Mutating a minibinder against an IS630 family transposase

The surface covered by the binder was a stretch of strands, loops and helical turns on an IS630 family transposase from Chloroflexota. The target sequence may represent just one domain of that protein. Nothing was tested at the bench: all structures and effects on binding are a model's predictions.

Target: MYQSPPPNTTVLCLDEMGVIGARTYPTTRLTPKGQRPPVAPDYGGRGYTWVFGAFEPATGQVLTRTAHRRDTAAFLDLLDQLIHTWPVGDLVLILDNLSIHKTLDVRLWALAHPRVAFLFMPTYSPWLNLIEPWWKTLRALALKGRCFDEVAQLRSALELATAYWNNHPKPYHWRKSA

Starting binder, 71 residues: SMSKEERKFLRKLYRKFRKVDNEKIQEFAKKAKKVLKSDDKDDYDELMEEIFEFFVNSGMMKLLVKLANND

Predicted complex (target, then binder):
């Protein structure tokens, strides 16, 4: 009679957010009269980054990696980090059909890492949406009300916000209103 | 309405789920058939969340991957 517990499988929702510019991020609060305050334009022009992310719905744990480009090399960097961040058990990665996720280099990586399985989803699938609250949280923790003179400051803020969240992560809430 | 990609994915799930000897997965297959007929985006989103929650919580994510990735 087989009595072992089922294998441990970690589910991760993967996504990319960007571009995030090195610029001023003012508050969005209106004045007491309901008018928007005057705001000088800040186009950035001081650099930008993409953010690659993995979100574990069951625990709320996250991994983020910044990169200048949304390309296969940056995606592979995320993959290399996530196998160390979640070192035990099988991994199921939920992601969309973006071409950078399906290149030859990614397929070769997958062959070298049999503990990892990819599940590709249609664009805007509800399963991909589980990371969206994290993107909102990351923007609030790292960007809101701050000014960045260069991309290195921006990357630092994103890394610190990620670390802060992981000290007190909040699992995804599955509730559907009736 | 569902996109072409969403309909194709849901049709695949229907075809695979209907062959699985599991009461809950059979229930999902019946719901998928109804959503394919209604073509209602809100019904699709609701069903997909129910499916994902079930497979994540039941420890059957590897089965879902196998079914969804095979033609």
């Amino acid at each position: 009679m087989y009595q072992s517990p089922p294998p441990n499988t970690t589910v991760l929702c993967l996504d990319e957010m960007g571009v995030i510019g090195a610029r001023t991020y003012p508050t969005t609060r209106l004045t007491p009269k309901g008018q928007r305050p005057p705001v000088a334009p800040d186009y950035g022009g001081r650099g930008y980054t993409w953010v690659f992310g993995a979100f574990e719905p069951a625990t709320g744990q996250v991994l983020t990696r910044t990169a200048h480009r949304r390309d296969t090399a940056a995606f592979l960097d995320l993959l290399d980090q996530l196998i160390h961040t979640w070192p035990v058990g099988d991994l199921v990665l939920i992601l969309d059909n973006l071409s950078i996720h399906k290149t030859l280099d990614v397929r070769l990586w997958a062959l070298a890492h049999p503990r990892v399985a990819f599940l590709f989803m249609p664009t805007y699938s509800p399963w991909l949406n589980l990371i969206e609250p994290w993107w909102k949280t990351l923007r609030a923790l790292a960007l809101k009300g701050r000014c960045f003179d260069e991309v290195a400051q921006l990357r630092s803020a994103l890394e610190l916000a990620t670390a802060y969240w992981n000290n007190h992560p909040k699992p995804y809430h599955w509730r559907k209103s009736a | 309405s569902m996109s072409k990609e969403e309909r194709k994915f849901l049709r695949k799930l229907y075809r695979k789920f209907r062959k699985v000897d599991n009461e809950k997965i059979q229930e999902f297959a019946k719901k998928a058939k109804k959503v394919l007929k209604s073509d209602d985006k809100d019904d699709y989103d609701e069903l997909m969340e129910e499916i994902f929650e079930f497979f994540v919580n039941s420890g059957m994510m590897k089965l879902l991957v196998k079914l969804a990735n095979n033609d």

At the start, the binder's helix 1 lay against target residues Met121 to Thr123, helix 3 against Pro126, Trp127 and Trp174, and helix 4 against Val11, Val92 and Leu119. Each candidate was made from the running best, initially this design, and compared with it.

1. Threonine in place of Val56, in helix 3, rendered the binder no more or less sticky toward the target, as modelled. Valine had packed against the target's Val11 and Trp174, whereas threonine, similar in shape but more polar, only grazed Val11. That packing seemed dispensable, and the mutation was not kept.

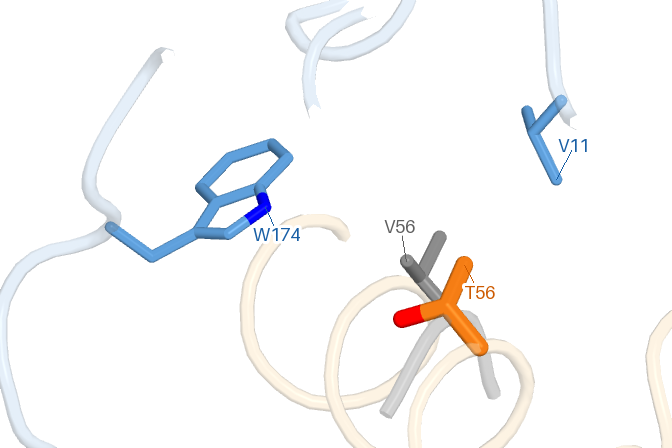
Threonine in place of Val56 near Val11 and Trp174, with the old side chain gray, the new one orange and target residues blue. Each close-up shows one of several predicted models, with close polar atoms joined by dashes; the text follows the consensus of the predictions, so the two can differ.

2. With asparagine in place of Glu49, also in helix 3, the binder was expected to bind just as before. Glutamate had rested on the target's Trp174, while the shorter, neutral asparagine merely brushed it, Pro126 and Trp127. A negative charge appeared unnecessary here, and the starting design stayed.

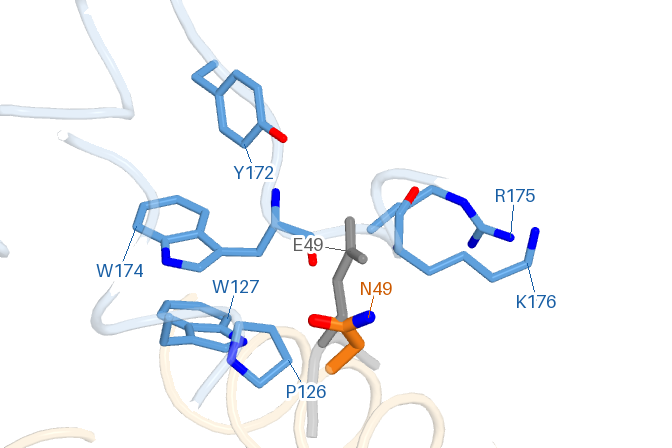
Asparagine in place of Glu49, with target Pro126, Trp127 and Trp174.

3. Valine in place of Phe52, in helix 3, gave an equivalent binder by prediction. The ring had reached the target's Val11, Cys13, Ile94, Trp127, Leu130 and Trp174; valine kept only the tryptophans. Surprisingly, a small nonpolar side chain seemed to suffice, although it earned no place in the running best.

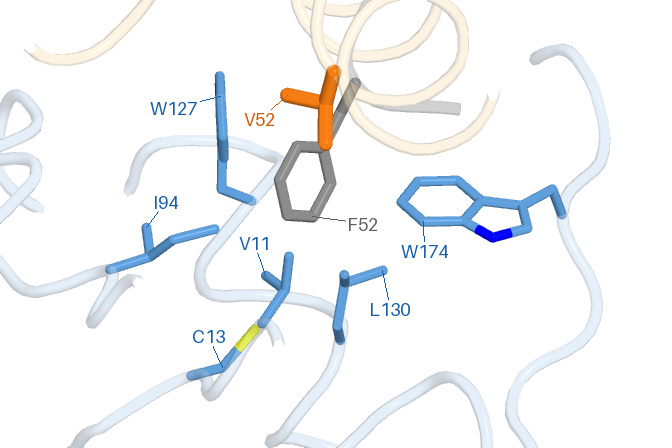
Valine in place of Phe52, with target Val11, Cys13, Ile94, Trp127, Leu130 and Trp174.

4. With leucine in place of Val56 and glutamate in place of Lys62, in helix 4, computed recognition of the target was poorer. Leucine held on to the target's Val11 but lost Trp174. Lysine had formed a salt bridge with the target's Asp90, and glutamate, despite a hydrogen bond to Thr9, put a like charge there. Repulsion was a plausible cause, though untested alone. Both mutations were dropped.

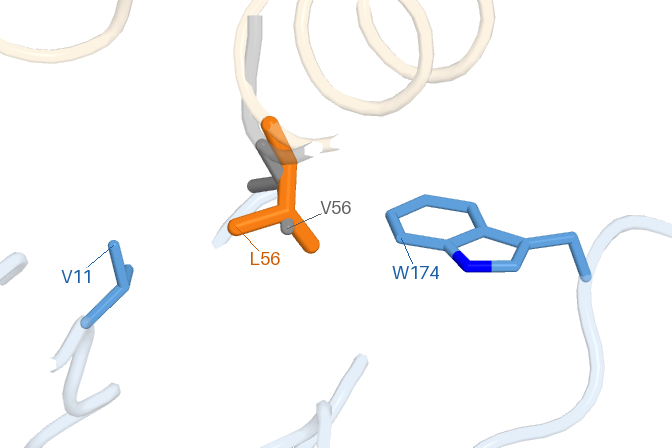
Leucine in place of Val56, with target Val11 and Trp174.

5. With proline in place of Ile51, in helix 3, predicted engagement of the target waned sharply. Both residues packed on the target's Trp127, so that contact did not explain the drop. Proline lacks a backbone amide hydrogen and probably strained the helix. Isoleucine stayed.

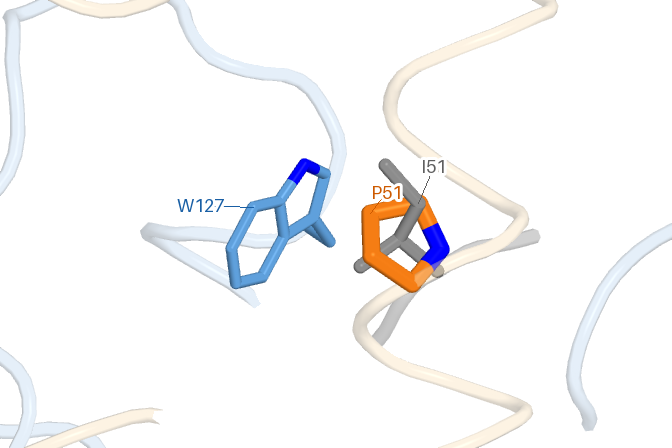
Proline in place of Ile51, beside target Trp127.

6. When phenylalanine in place of Lys41 and tyrosine in place of Val56 were applied to helix 3, modelled binding stayed flat. Lysine had grazed the target's Tyr124, and phenylalanine found no lasting partner. Tyrosine retained the packing on target Val11 and Trp174 and added a hydrogen bond to the Ala58 backbone. The extra bond brought the pair no net benefit, and neither was kept.

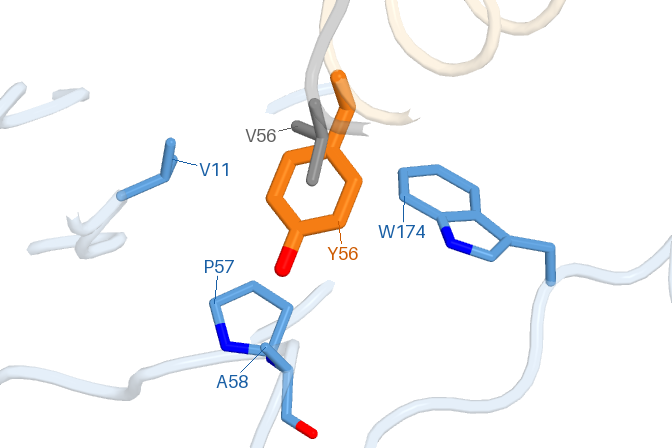
Tyrosine in place of Val56, with target Val11, Pro57, Ala58 and Trp174.

7. Glycine in place of Asn57, in helix 3, and alanine in place of Val65, in helix 4, rendered the binder stickier toward the target in the model. Position 57 had no stable contact before or after, and alanine kept the target's Leu119 while giving up Val92. Elsewhere, the binder's Glu5 gained a hydrogen bond to target Thr123, and its Lys62 gained one to the Pro114 backbone, while helix 3 shed some packing. Smaller side chains may have let the binder settle differently, but neither mutation could be credited alone. This became the running best.

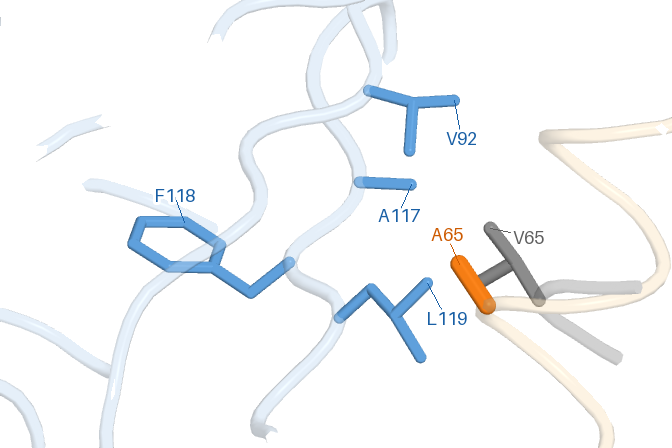
Alanine in place of Val65, with target Val92, Ala117, Phe118 and Leu119.

8. With aspartate in place of Met60, in helix 4, the binder was expected to bind less avidly. Neither residue touched the target consistently, leaving the result unexplained by contacts. Aspartate is a poorer helix former than methionine and may have unsettled the binder itself. It was discarded.

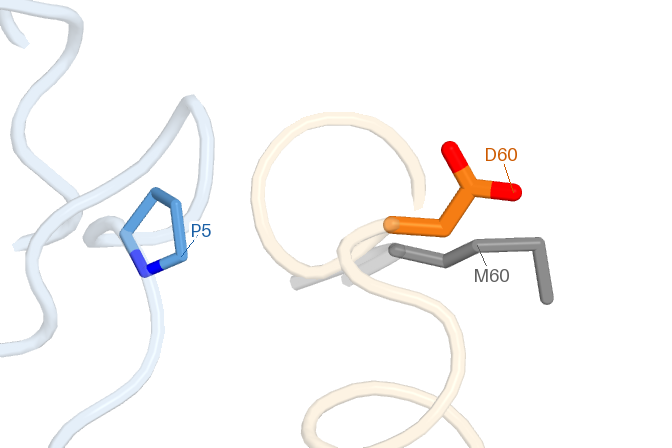
Aspartate in place of Met60, shown with target Pro5.

9. Methionine in place of Glu49 and histidine in place of Glu53, both in helix 3, made a predicted equal of the running best. Glu49 had by now formed a salt bridge with the target's Arg175, while Glu53 packed on Arg175 and hydrogen-bonded to the Lys176 backbone. Methionine instead packed on target Pro126 and Trp174, and histidine on Trp174. Packing apparently made up for the polar contacts, and the running best stood.

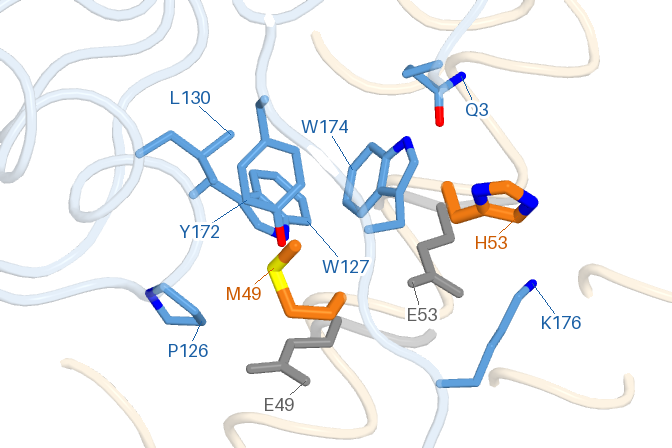
Methionine in place of Glu49 and histidine in place of Glu53, with target Pro126, Trp127, Trp174 and Lys176.

10. This candidate had aspartate in place of Glu49, glutamate in place of Phe52, phenylalanine in place of Ser58 and alanine in place of Leu64. Its computed recognition of the target was far poorer, and it could not be placed reliably on the surface. Previously, Glu49 had paired with the target's Arg175, Ser58 had grazed Pro5, and Phe52 and Leu64 had both packed on Trp127. A charge at nonpolar position 52 and lost bulk at 64 were likely culprits, but their effects could not be separated. All four were dropped.

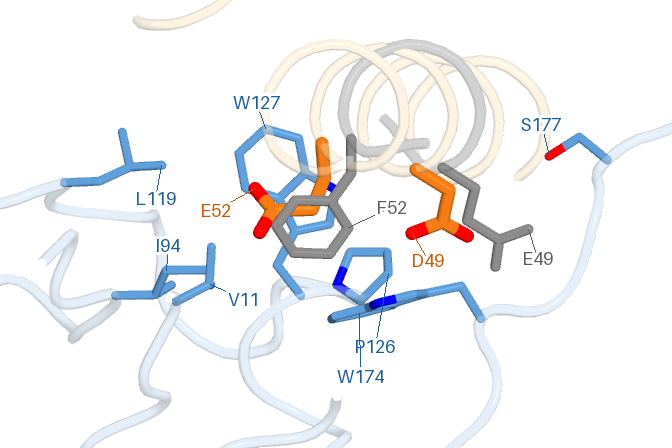
Glutamate in place of Phe52 and aspartate in place of Glu49, laid onto the earlier design's pose near target Val11, Ile94, Trp127 and Trp174.

11. With methionine in place of Ile51, predicted engagement of the target intensified. Like isoleucine, it packed on the target's Trp127. Nearby, the binder's Tyr44 gained a hydrogen bond to target Ser125, Met48 regained Pro126 and Glu49 regained Trp174, although Phe52 lost Ile94. Flexible and, unlike proline, comfortable in a helix, methionine may have seated helix 3 better. It was carried forward.

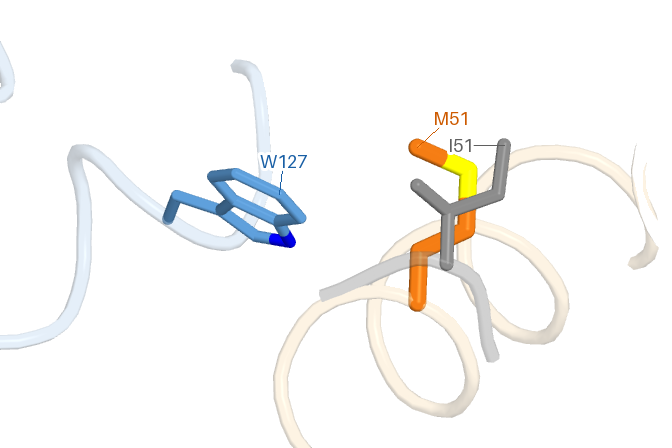
Methionine in place of Ile51, beside target Trp127.

12. When threonine in place of Val56 was applied to this newer design, modelled binding went up. Both side chains only skimmed the target's Val11. Elsewhere, the binder's Tyr44, Phe52 and Lys62 gained packing on target Ser125, Pro57 and Val92, respectively, while its Met61 lost Ile94. The same mutation had been neutral in candidate 1, when valine still had packing to lose, so its value seemed to depend on its surroundings. It joined the running best.

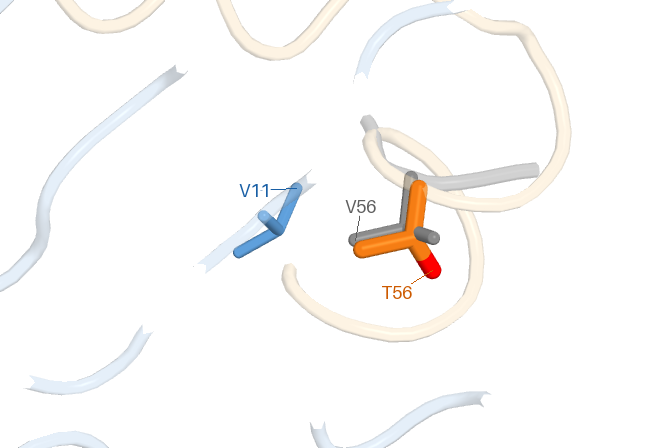
Threonine in place of Val56, near target Val11.

13. Aspartate in place of Ser3, in the opening loop, and glutamate in place of Lys62 rendered the binder far less sticky in the prediction, with no dependable binding position. Ser3 had lacked a regular partner, but Lys62 had paired with the target's Asp90, packed on Val92 and Ala117, and hydrogen-bonded to the Pro114 backbone. As in candidate 4, suspicion fell on the charge reversal, again without a separate test. Neither mutation was kept.

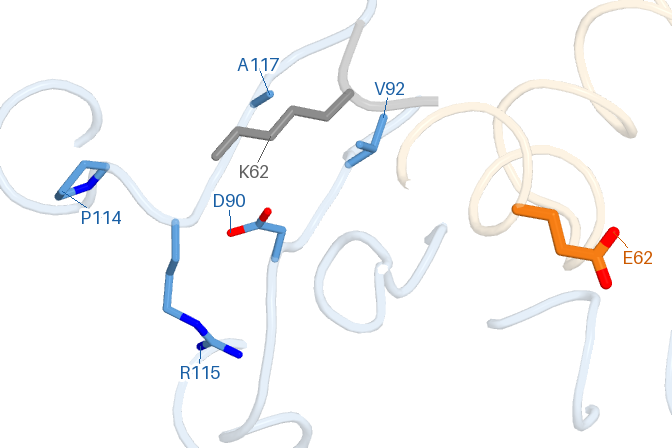
Glutamate in place of Lys62, laid onto the earlier design's pose near target Asp90, Val92, Pro114 and Ala117.

14. With lysine in place of Leu64, in helix 4, the binder was expected to bind much less avidly. Leucine had packed on the target's Leu119 and Trp127, whereas this candidate found no convincing fit on the target. Burying a charge against those nonpolar groups was probably too costly, and leucine remained.

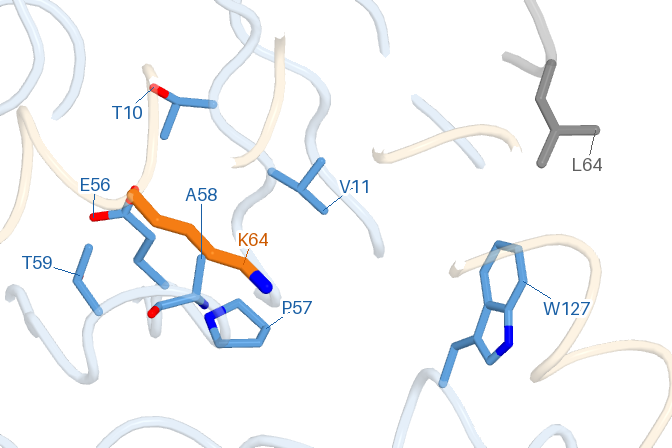
Lysine in place of Leu64, laid onto the earlier design's pose near target Val11, Pro57 and Trp127.

15. Phenylalanine in place of Leu64 gave an equivalent binder, as computed. The ring kept the packing on target Leu119 and Trp127, although the binder's Met51 lost touch with Trp127. The site seemed to need nonpolar bulk more than an exact shape. The running best was unchanged.

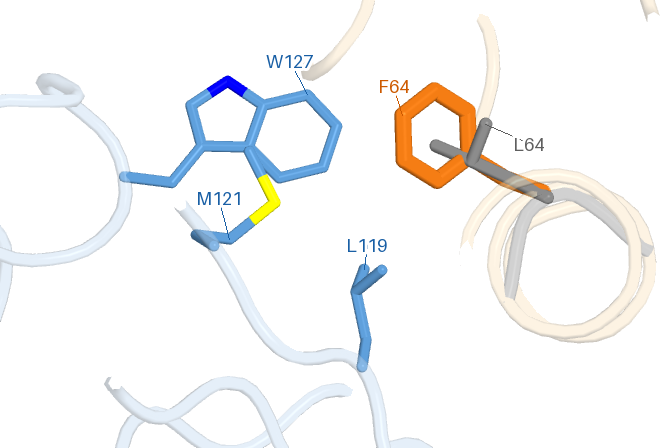
Phenylalanine in place of Leu64, with target Leu119, Met121 and Trp127.

16. With leucine in place of Met2, methionine in place of Glu6, isoleucine in place of Ala32 and isoleucine in place of Glu53, predicted recognition of the target was better. Position 2, in the opening loop, and position 32, in helix 2, made no persistent target contact either way. In helix 1, Met6 kept glutamate's packing on target Pro122 and added Tyr124, while Ile53 rested on Trp174 as glutamate had. Nonpolar side chains plausibly suited these rings, but the gain belonged to the set, which was kept whole.

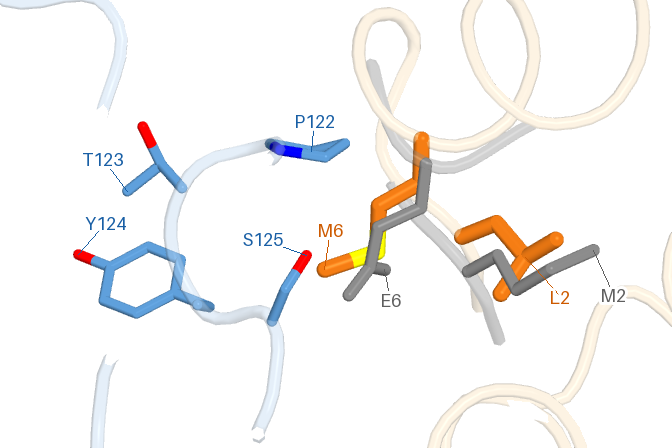
Methionine in place of Glu6 and leucine in place of Met2, with target Pro122, Thr123, Tyr124 and Ser125.

Candidate 16 was the overall best, combining Leu2, Met6, Ile32, Met51, Ile53, Thr56, Gly57 and Ala65. It was predicted to bind far better than the starting design, with a confidently modelled interface.

Final binder: SLSKEMRKFLRKLYRKFRKVDNEKIQEFAKKIKKVLKSDDKDDYDELMEEMFIFFTGSGMMKLLAKLANND

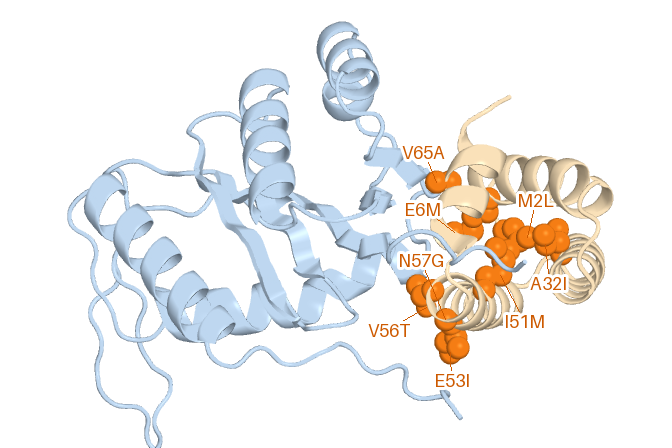
The final complex, with the target pale blue, the binder pale orange and side chains that differ from the start as orange spheres.

The predictions favored a nonpolar core around the target's Trp127, supplied by the binder's Met48, Met51, Phe52, Met61 and Leu64. Position 51 did best with methionine, position 52 tolerated valine, and position 64 accepted leucine or phenylalanine. The best model also had nonpolar side chains at binder positions 6 and 9 over target Pro122, and at 53 against Trp174. Around the rim, it held lysine at 62 opposite target Asp90, with hydrogen bonds from Glu5 to target Asn97 and Thr123, from Tyr44 to Ser125 and from Asn69 to the Phe118 backbone. Threonine at 56 was favored only after other changes.

The predictions argued against proline at 51, aspartate at 60 and lysine at 64. Less certainly, since they were only tried alongside other mutations, they also argued against glutamate at 52 or 62.